# Editing a minibinder against a CENP-V/GFA domain protein

Target, a CENP-V/GFA domain-containing protein from Pleosporales: MADTKVYDGVCHCGNVKYRIRLALPPQMDSDPGTKAKVTRIYKCNCTTCLKLNMFHTRPAEPENDFIVTSPSTIEELGIYNAFGGKNNWYFCKNCGVQCFGIGAEWVQEELDVNKWAGKEGGAEKFQKVWKTKALDILGPDGNPVHYVSANAVTIEGVDLIEWHDKKWVYYVNNRHGEKGSSRESARYGEPHAGGCY

Starting binder, 84 residues: GDYGENLEGLKDDLEELAEEAEELKEKSKEEYEKAKTFAKNFIRFWKEFANPTLEELEEIKELYAKLGDESIEDVFEEVIKKVQ

In silico complex, binder last:
């Protein structure tokens, strides 16, 4: 049974701030990819993920579970577009920390950030934030693409030892374009040769 | 899903899918139609997220031509026009 909590995300210097809801435990089935509304926690060994040092944390409902509260414009983030397409990797221009990867449409919205955080009884506090919306592009499974991945090392208050001990972190082998995760191994697995520690 | 981070491997995935679709066409009309729909979506996704070259697109188009499926060929034509 999943339980959902709100976490603050931040780079090292504080210039990049976001909030993320994580429904835990994550789903550990062998095909996590398509339309399941579950949290996924994993490391990928493709050269992009290795060099960016991404520790992927995918929220269950990215349209509802992820907002950027700082900076005020997306263009103030460092942006790395690895392949010239619709997926971008975002880092803090000041401290260099890789914070999240987004293959989605950015939408600015004014919302009550205290309500979003689940703070009962508090005053309303409306603030402009950046949310994500699915692209008009279908993924291979036929669902609109909505890629949101937060770097786990930027999420405050998570217990990475707990995640490890409970085997919630899986490892995927995407080196040299090799196909598919090893579903059974990835859910309970260990780092692969070639860089997924 | 996970395709967002393994963009360099999409060409190889499409090559494997062509072979699987060819086998399914001989075994099951229902499974072939699923593989066909998946392939059409995948080709469009590949164009938008990994920006393949015209040469790469033509190479993979030739593999799918063996299926003799007009709707897949139409998707390649659609995507190739976006490159040109």
């Amino acid at each position: 049974m999943a339980d959902t909590k709100v976490y603050d995300g931040v780079c090292h210097c504080g210039n990049v701030k976001y909030r993320i809801r994580l429904a835990l435990p994550p789903q550990m089935d062998s095909d996590p990819g398509t339309k399941a509304k579950v949290t996924r926690i994993y490391k990928c060994n493709c050269t992009t993920c290795l060099k960016l040092n991404m520790f992927h944390t995918r929220p269950a409902e990215p349209e509802n579970d992820f907002i950027v509260t700082s900076p005020s414009t997306i263009e103030e983030l460092g942006i790395y577009n690895a392949f010239g397409g619709k997926n971008n990797w975002y880092f803090c221009k000041n401290c260099g920390v890789q914070c999240f990867g987004i293959g989605a449409e950015w939408v600015q919205e004014e919302l009550d950030v205290n309500k979003w955080a689940g703070k009962e009884g508090g005053a309303e506090k409306f603030q402009k934030v950046w949310k994500t919306k699915a692209l008009d592009i279908l993924g291979p499974d036929g669902n609109p693409v909505h890629y949101v991945s937060a770097n786990a090392v930027t999420i405050e208050g998570v217990d990475l030892i707990e995640w490890h001990d409970k085997k919630w972190v899986y490892y995927v082998n995407n080196r040299h374009g090799e196909k598919g995760s090893s579903r059974e191994s990835a859910r309970y697995g260990e780092p692969h040769a070639g860089g997924c520690y | 899903g996970d395709y967002g981070e393994n963009l360099e491997g999409l060409k190889d995935d499409l090559e494997e899918l062509a072979e699987e679709a060819e086998e399914l066409k001989e075994k099951s009309k229902e499974e072939y139609e699923k593989a066909k729909t998946f392939a059409k979506n995948f080709i469009r996704f590949w164009k938008e997220f990994a920006n393949p070259t015209l040469e790469e697109l033509e190479e993979i188009k030739e593999l799918y031509a063996k299926l003799g499926d007009e709707s897949i060929e139409d998707v390649f034509e659609e995507v190739i026009k976006k490159v040109q």

The target site combines strand residues (R40, Y42, R58, Y147) with loops (F83 to N87, L135 to V145, and around N174) and helical T47. The binder meets it mainly through its N-terminal loop and helix 2.

Nothing here is measured: every structure and every effect on binding is computed. Each candidate is compared with the baseline, the best design so far, and all edits are to the binder.

## 1. F42M/F49M/N51K

F42M/F49M/N51K ranks about level with the baseline. In helix 2, M42 still rests on target P140, while M49 keeps target K86, N87 and L135 but loses I137 and V145. Loop residue K51 settles against target G84 and G85. Flexible, nonpolar methionine seems a tolerable substitute for either ring. The baseline stays.

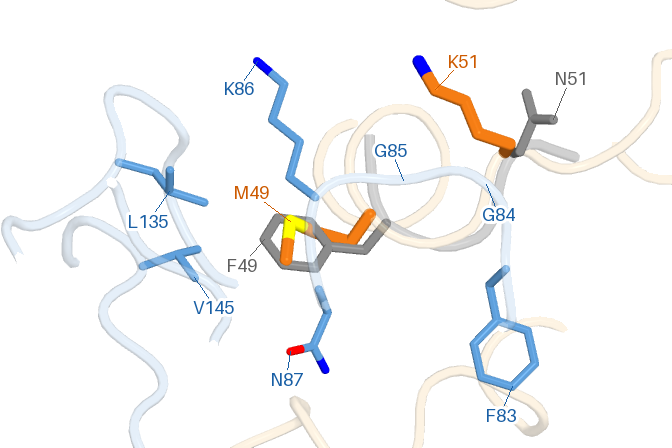
F49M and N51K near target G84, G85, K86, N87 and L135, with old side chains gray, new ones orange and target residues blue. These views use one predicted model apiece and draw its polar contacts as dashes; a bond that most other predictions lack is treated as absent in the text.

## 2. F42V/E48Q/A50P

F42V/E48Q/A50P is predicted to impair binding severely, and no reliable pose emerges. Valine shortens the side chain facing target P140, glutamine removes a charge near target K86, and proline may distort the end of helix 2. Any of these could be responsible.

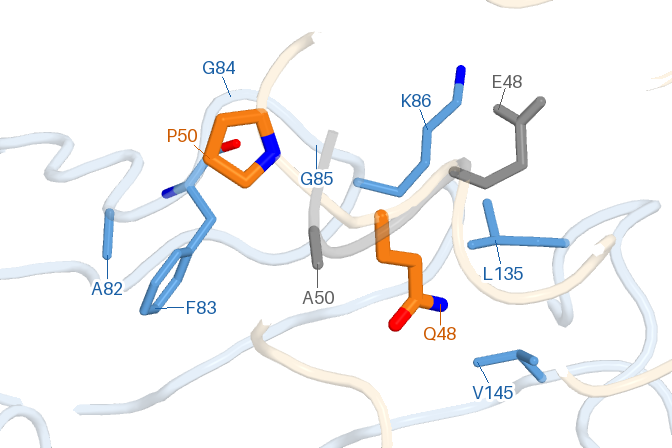
E48Q and A50P, laid onto the earlier design's pose, near target F83, G84, G85 and K86.

## 3. N6H/D12Q/E48A

With N6H/D12Q/E48A, the design ranks far lower. H6 preserves the hydrogen bond to target N174, A48 keeps its backbone bond to target K86, and Q12 remains peripheral. Nearby, however, binder G4 loses its bond to target N87 and E5 slips off target Y42 and C44, suggesting a less well seated loop.

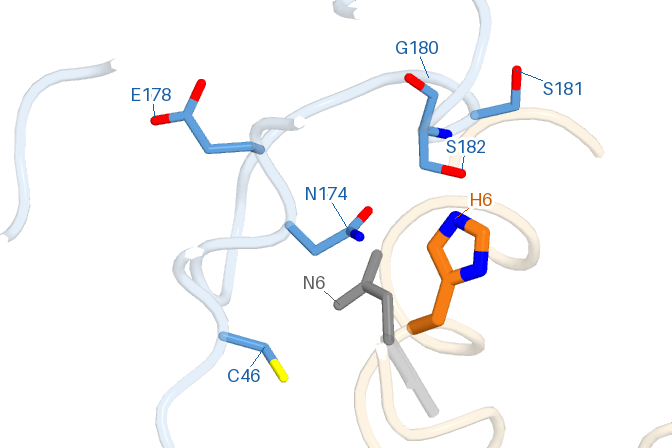
N6H near target C46 and N174.

## 4. D2K/E16M/E48Q

D2K/E16M/E48Q ranks much lower, and its placement on the target is uncertain. Binder D2 forms salt bridges with target R40 and R58, which lysine would probably repel. The other edits remove acids near target K179 and K86, so the charge reversal may not act alone.

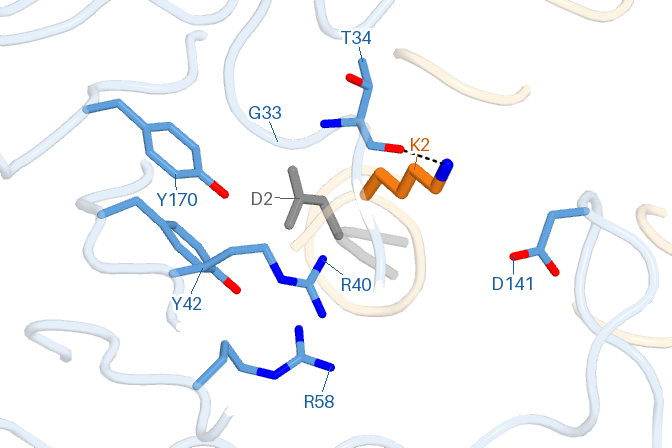
D2K near target R40, Y42 and R58.

## 5. F38Y/N51R

F38Y/N51R is predicted to impair binding. Y38 covers target P140 and D141 as phenylalanine does, and R51 leans on target G84. Binder E48 loses its bond to target K86 and F49 leaves target I137, but candidate 1 absorbs similar losses, so the contacts do not explain the drop.

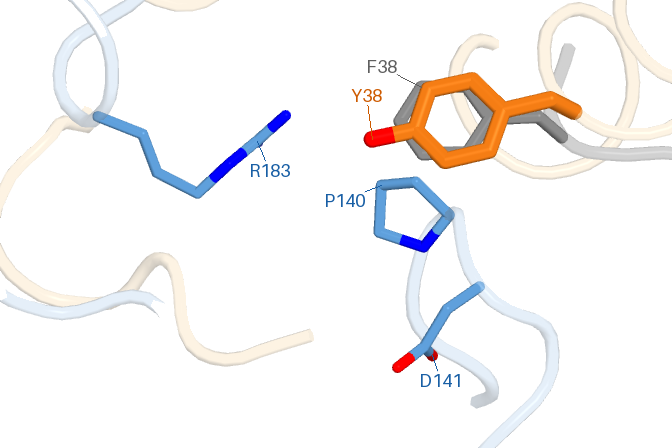
F38Y beside target P140 and D141.

## 6. G4F/L7R/F42I

The G4F/L7R/F42I candidate ranks lower. F4 adds packing against target N87, V145 and Y147, while R7 and I42 keep their respective target partners, F83 and P140. The cost may lie in a rigid ring within the loop, a charge replacing leucine, or a poorer fit to the proline.

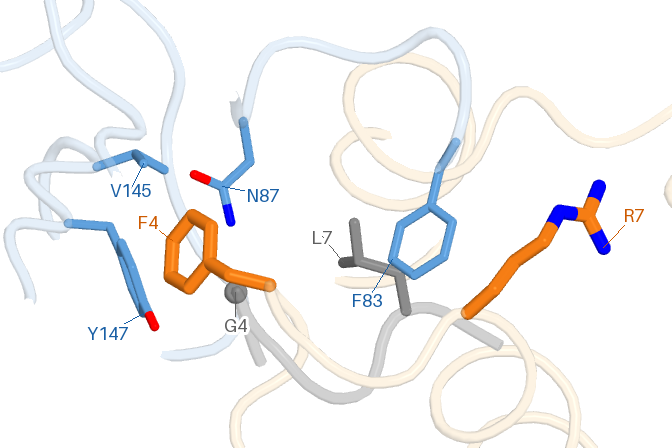
G4F and L7R among target F83, N87, V145 and Y147.

## 7. D13T/F38W

D13T/F38W leaves the ranking essentially unchanged. Position 13, in helix 1, has no lasting target contact before or after. W38 holds target P140 but gives up D141, so a larger ring appears acceptable here. The starting design remains the baseline.

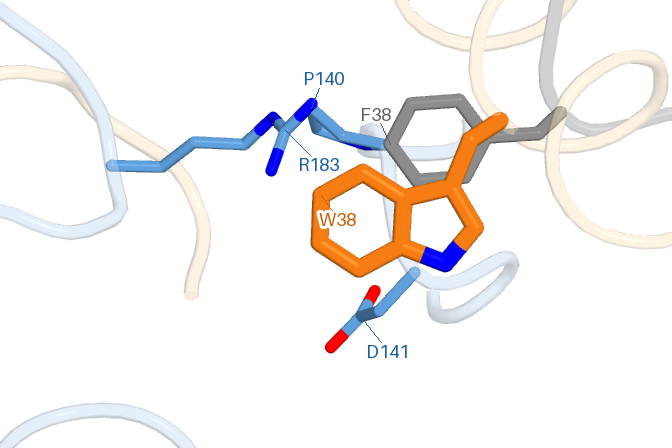
F38W near target P140 and D141.

## 8. D2F/D12G

Predicted binding suffers badly with D2F/D12G. F2 loses the salt bridges to target R40 and R58 and lies against target S182 instead. As in candidate 4, this points to a need for an acid there, although G12 could also destabilize helix 1.

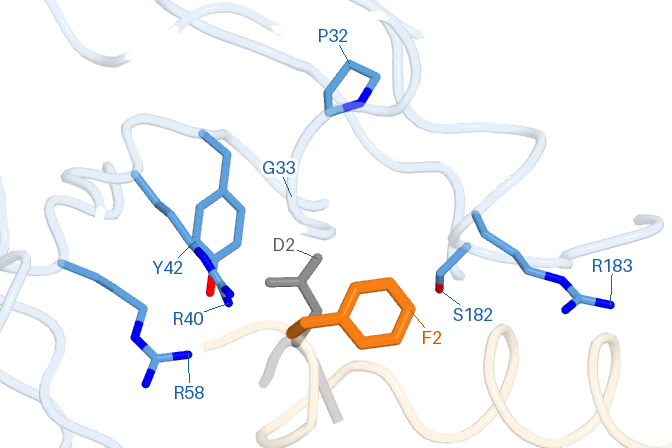
D2F with target R40, R58 and S182.

## 9. E20W/F38Y

E20W/F38Y is predicted to improve binding. Position 20, in helix 1, makes no persistent target contact as either residue, and Y38 packs only against target P140. Elsewhere, binder N6, E8 and F45 gain target C46, H176 and G139, respectively. F38Y also appears in the lower-ranked candidate 5, so its partner edit seems to matter, perhaps indirectly. Both edits enter the baseline.

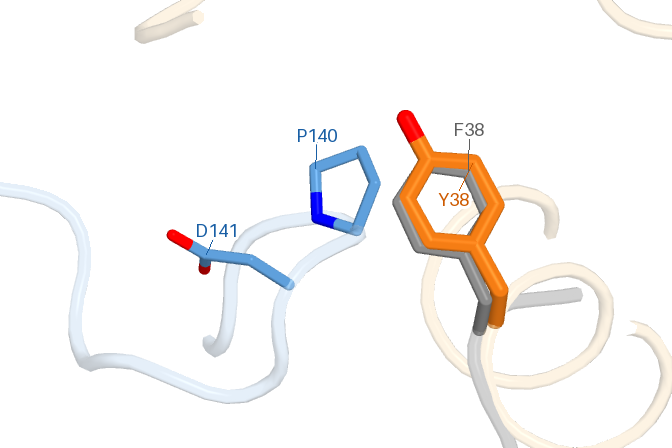
F38Y near target P140 and D141.

## 10. E5D/K27E

E5D/K27E ranks about the same as the new baseline. The shorter D5 no longer reaches target C49, H56 or W89, yet keeps the hydrogen bonds to target Y42 and Y147. Those bonds plausibly matter more than the deeper packing. Position 27, in helix 1, stays clear of the target. Neither edit is kept.

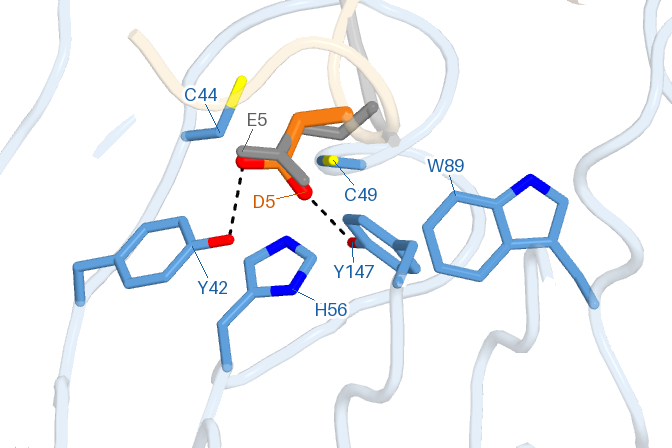
E5D among target Y42, C44, C49, H56, W89 and Y147.

## 11. G4M/E5D/D13E

G4M/E5D/D13E ranks higher. M4 trades glycine's backbone bond to target N87 for packing against target N87, V145 and Y147. D5 keeps both tyrosine bonds and adds a backbone bond to target N174, while E13 has no stable contact. Methionine may fit this patch more easily than the ring in candidate 6, though its effect is not isolated. All three edits carry forward.

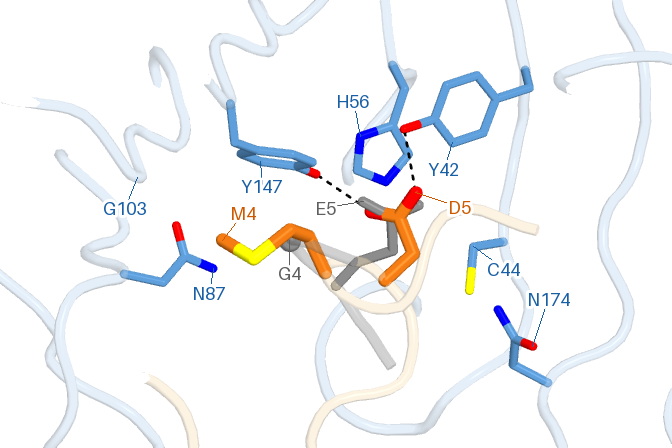
E5D and G4M near target Y42, N87, Y147 and N174.

## 12. F45H/E48D

F45H/E48D is predicted to impair binding sharply. The more polar H45 keeps target P140 but loses V145, probably weakening the nonpolar face of helix 2. D48 retains its charge and its contacts with target K86 and I137, though aspartate is less favorable in a helix. Binder D5 also loses its bond to target N174.

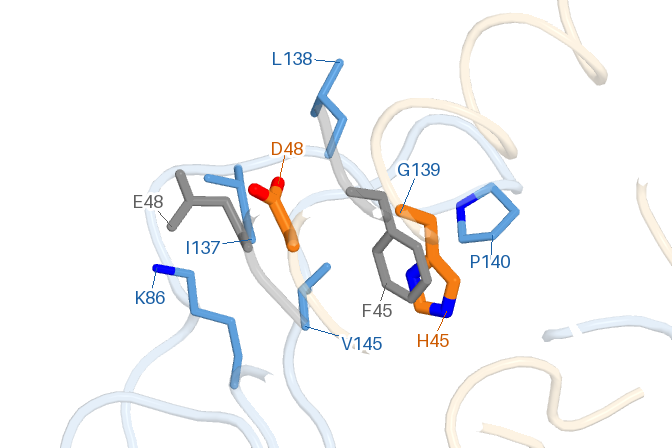
E48D and F45H near target K86, I137, P140 and V145.

## 13. M4W/N6E/Y38I

M4W/N6E/Y38I falls far down the ranking. W4 extends its reach to target K86 and G103, and E6 stays against target N174, but I38 only grazes target P140 and leaves D141. Binder D5 again loses its backbone bond. Crowding in the loop and removal of the ring at 38 are both plausible causes.

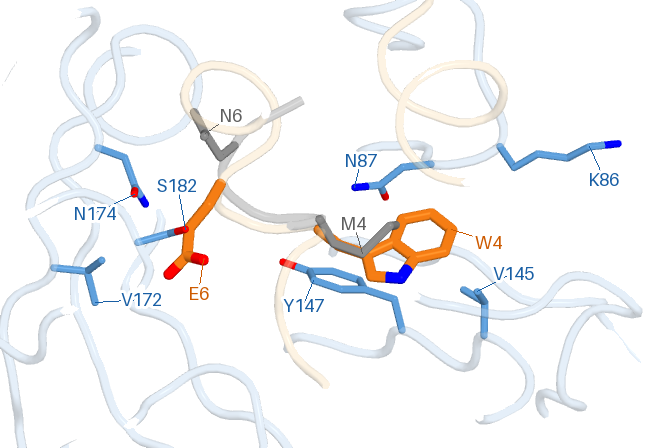
M4W and N6E near target K86, N87, V145, Y147 and N174.

## 14. N6Q/E8L/E15R

For N6Q/E8L/E15R, the prediction is much weaker binding. L8 still touches target F83, but its hydrocarbon side chain cannot make glutamate's hydrogen bond to target T47, a likely cost. Q6 remains on target N174, R15 in helix 1 finds no steady partner, and binder M4 loses target V145.

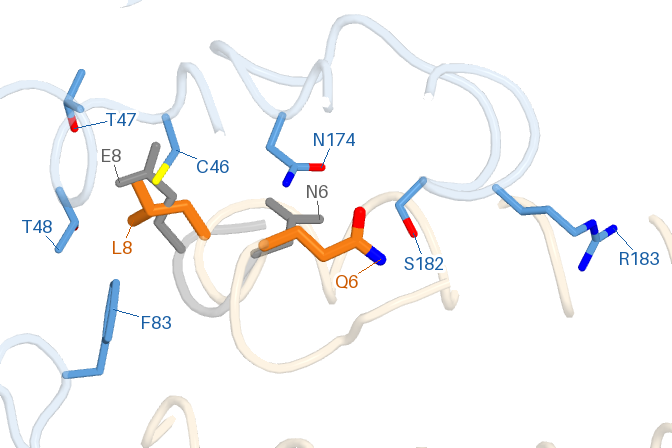
E8L and N6Q near target T47, F83 and N174.

## 15. G9N/E13M/N41I

G9N/E13M/N41I ranks far lower. N9 gains hydrogen bonds to target N174 and H176, I41 stays on target P140, and M13 remains off the interface. However, target R58 switches its salt bridge from binder D2 to D5, and D5 loses its bond to target Y147. Replacing the flexible glycine may reshape the loop at the expense of established bonds.

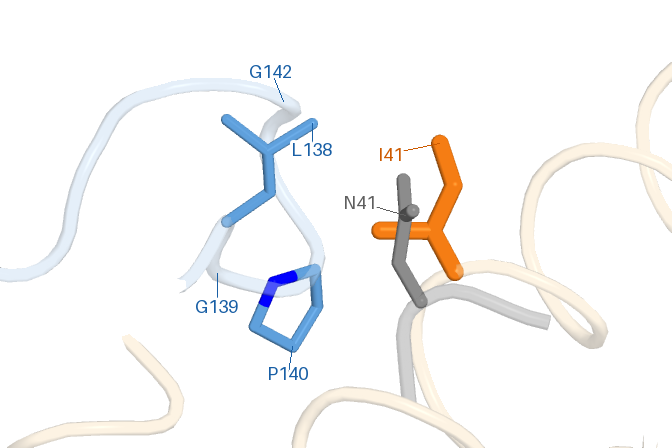
N41I beside target L138, G139 and P140.

## 16. D5A/E8N/F49Q

D5A/E8N/F49Q is predicted to impair binding heavily. A5 cannot hydrogen-bond to the target tyrosines, and N8 loses target T47 while gaining a backbone bond to H176. Polar Q49 bonds to the backbone of target K86 but abandons L135, I137 and V145. The new bonds apparently cannot offset losses across both loop and helix.

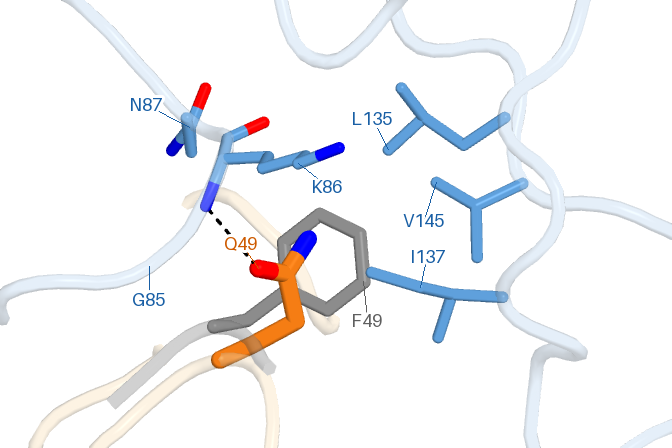
F49Q near target K86, L135, I137 and V145.

## 17. L7I/N41W/F49Y

L7I/N41W/F49Y ranks lower. W41 spreads from target P140 onto L138 and G139. I7 keeps target F83 but loses N87, and Y49 shifts from target I137 toward N87 and G103, taking over binder E48's backbone bond to K86. The added bulk may displace well-fitted packing, though no single cause is clear. The baseline stays.

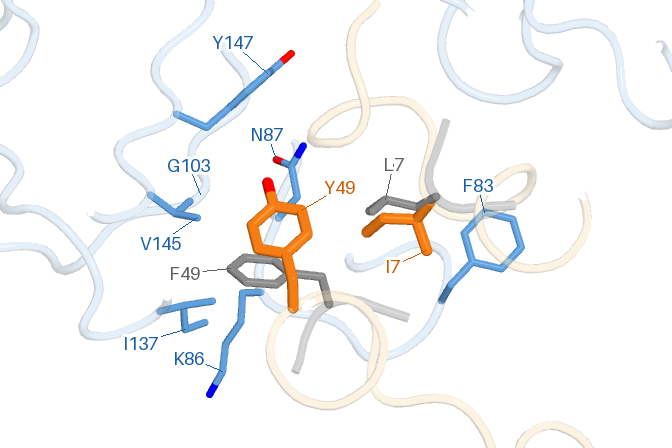
F49Y and L7I near target F83, K86, N87, G103 and I137.

## What the predictions favor

The best design is candidate 11, carrying G4M/E5D/D13E/E20W/F38Y. It ranks higher than the start, and its interface is modelled with confidence.

Final sequence: GDYMDNLEGLKDELEELAEWAEELKEKSKEEYEKAKTYAKNFIRFWKEFANPTLEELEEIKELYAKLGDESIEDVFEEVIKKVQ

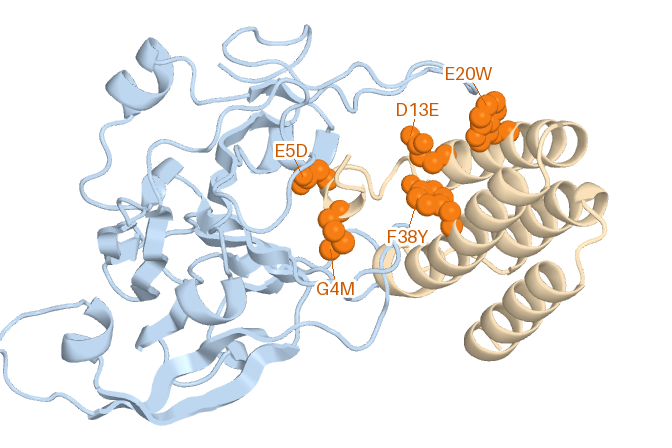
The whole final complex, with the target pale blue, the binder pale orange and side chains that differ from the start as orange spheres.

Because edits come in groups, these preferences are inferences. In the binder's loop, the predictions favor an acid at 2 for target R40 and R58, aspartate or glutamate at 5 for target Y42 and Y147, and glutamate at 8 for target T47. Methionine suits position 4, against target V145 and Y147, whereas both candidates with a ring there rank lower. N6, L7 and G9 are best left alone.

On helix 2, the predictions favor a nonpolar face toward target L135, I137, P140 and V145: an aromatic at 38, phenylalanine at 45, and phenylalanine or methionine at 42 and 49. Every candidate that changes binder E48 ranks far lower, although its contacts do not show why.

The changes to avoid are removing the loop's acids, putting polar side chains at 45 or 49, using valine or isoleucine at 42, and adding contacts at the expense of the existing ones.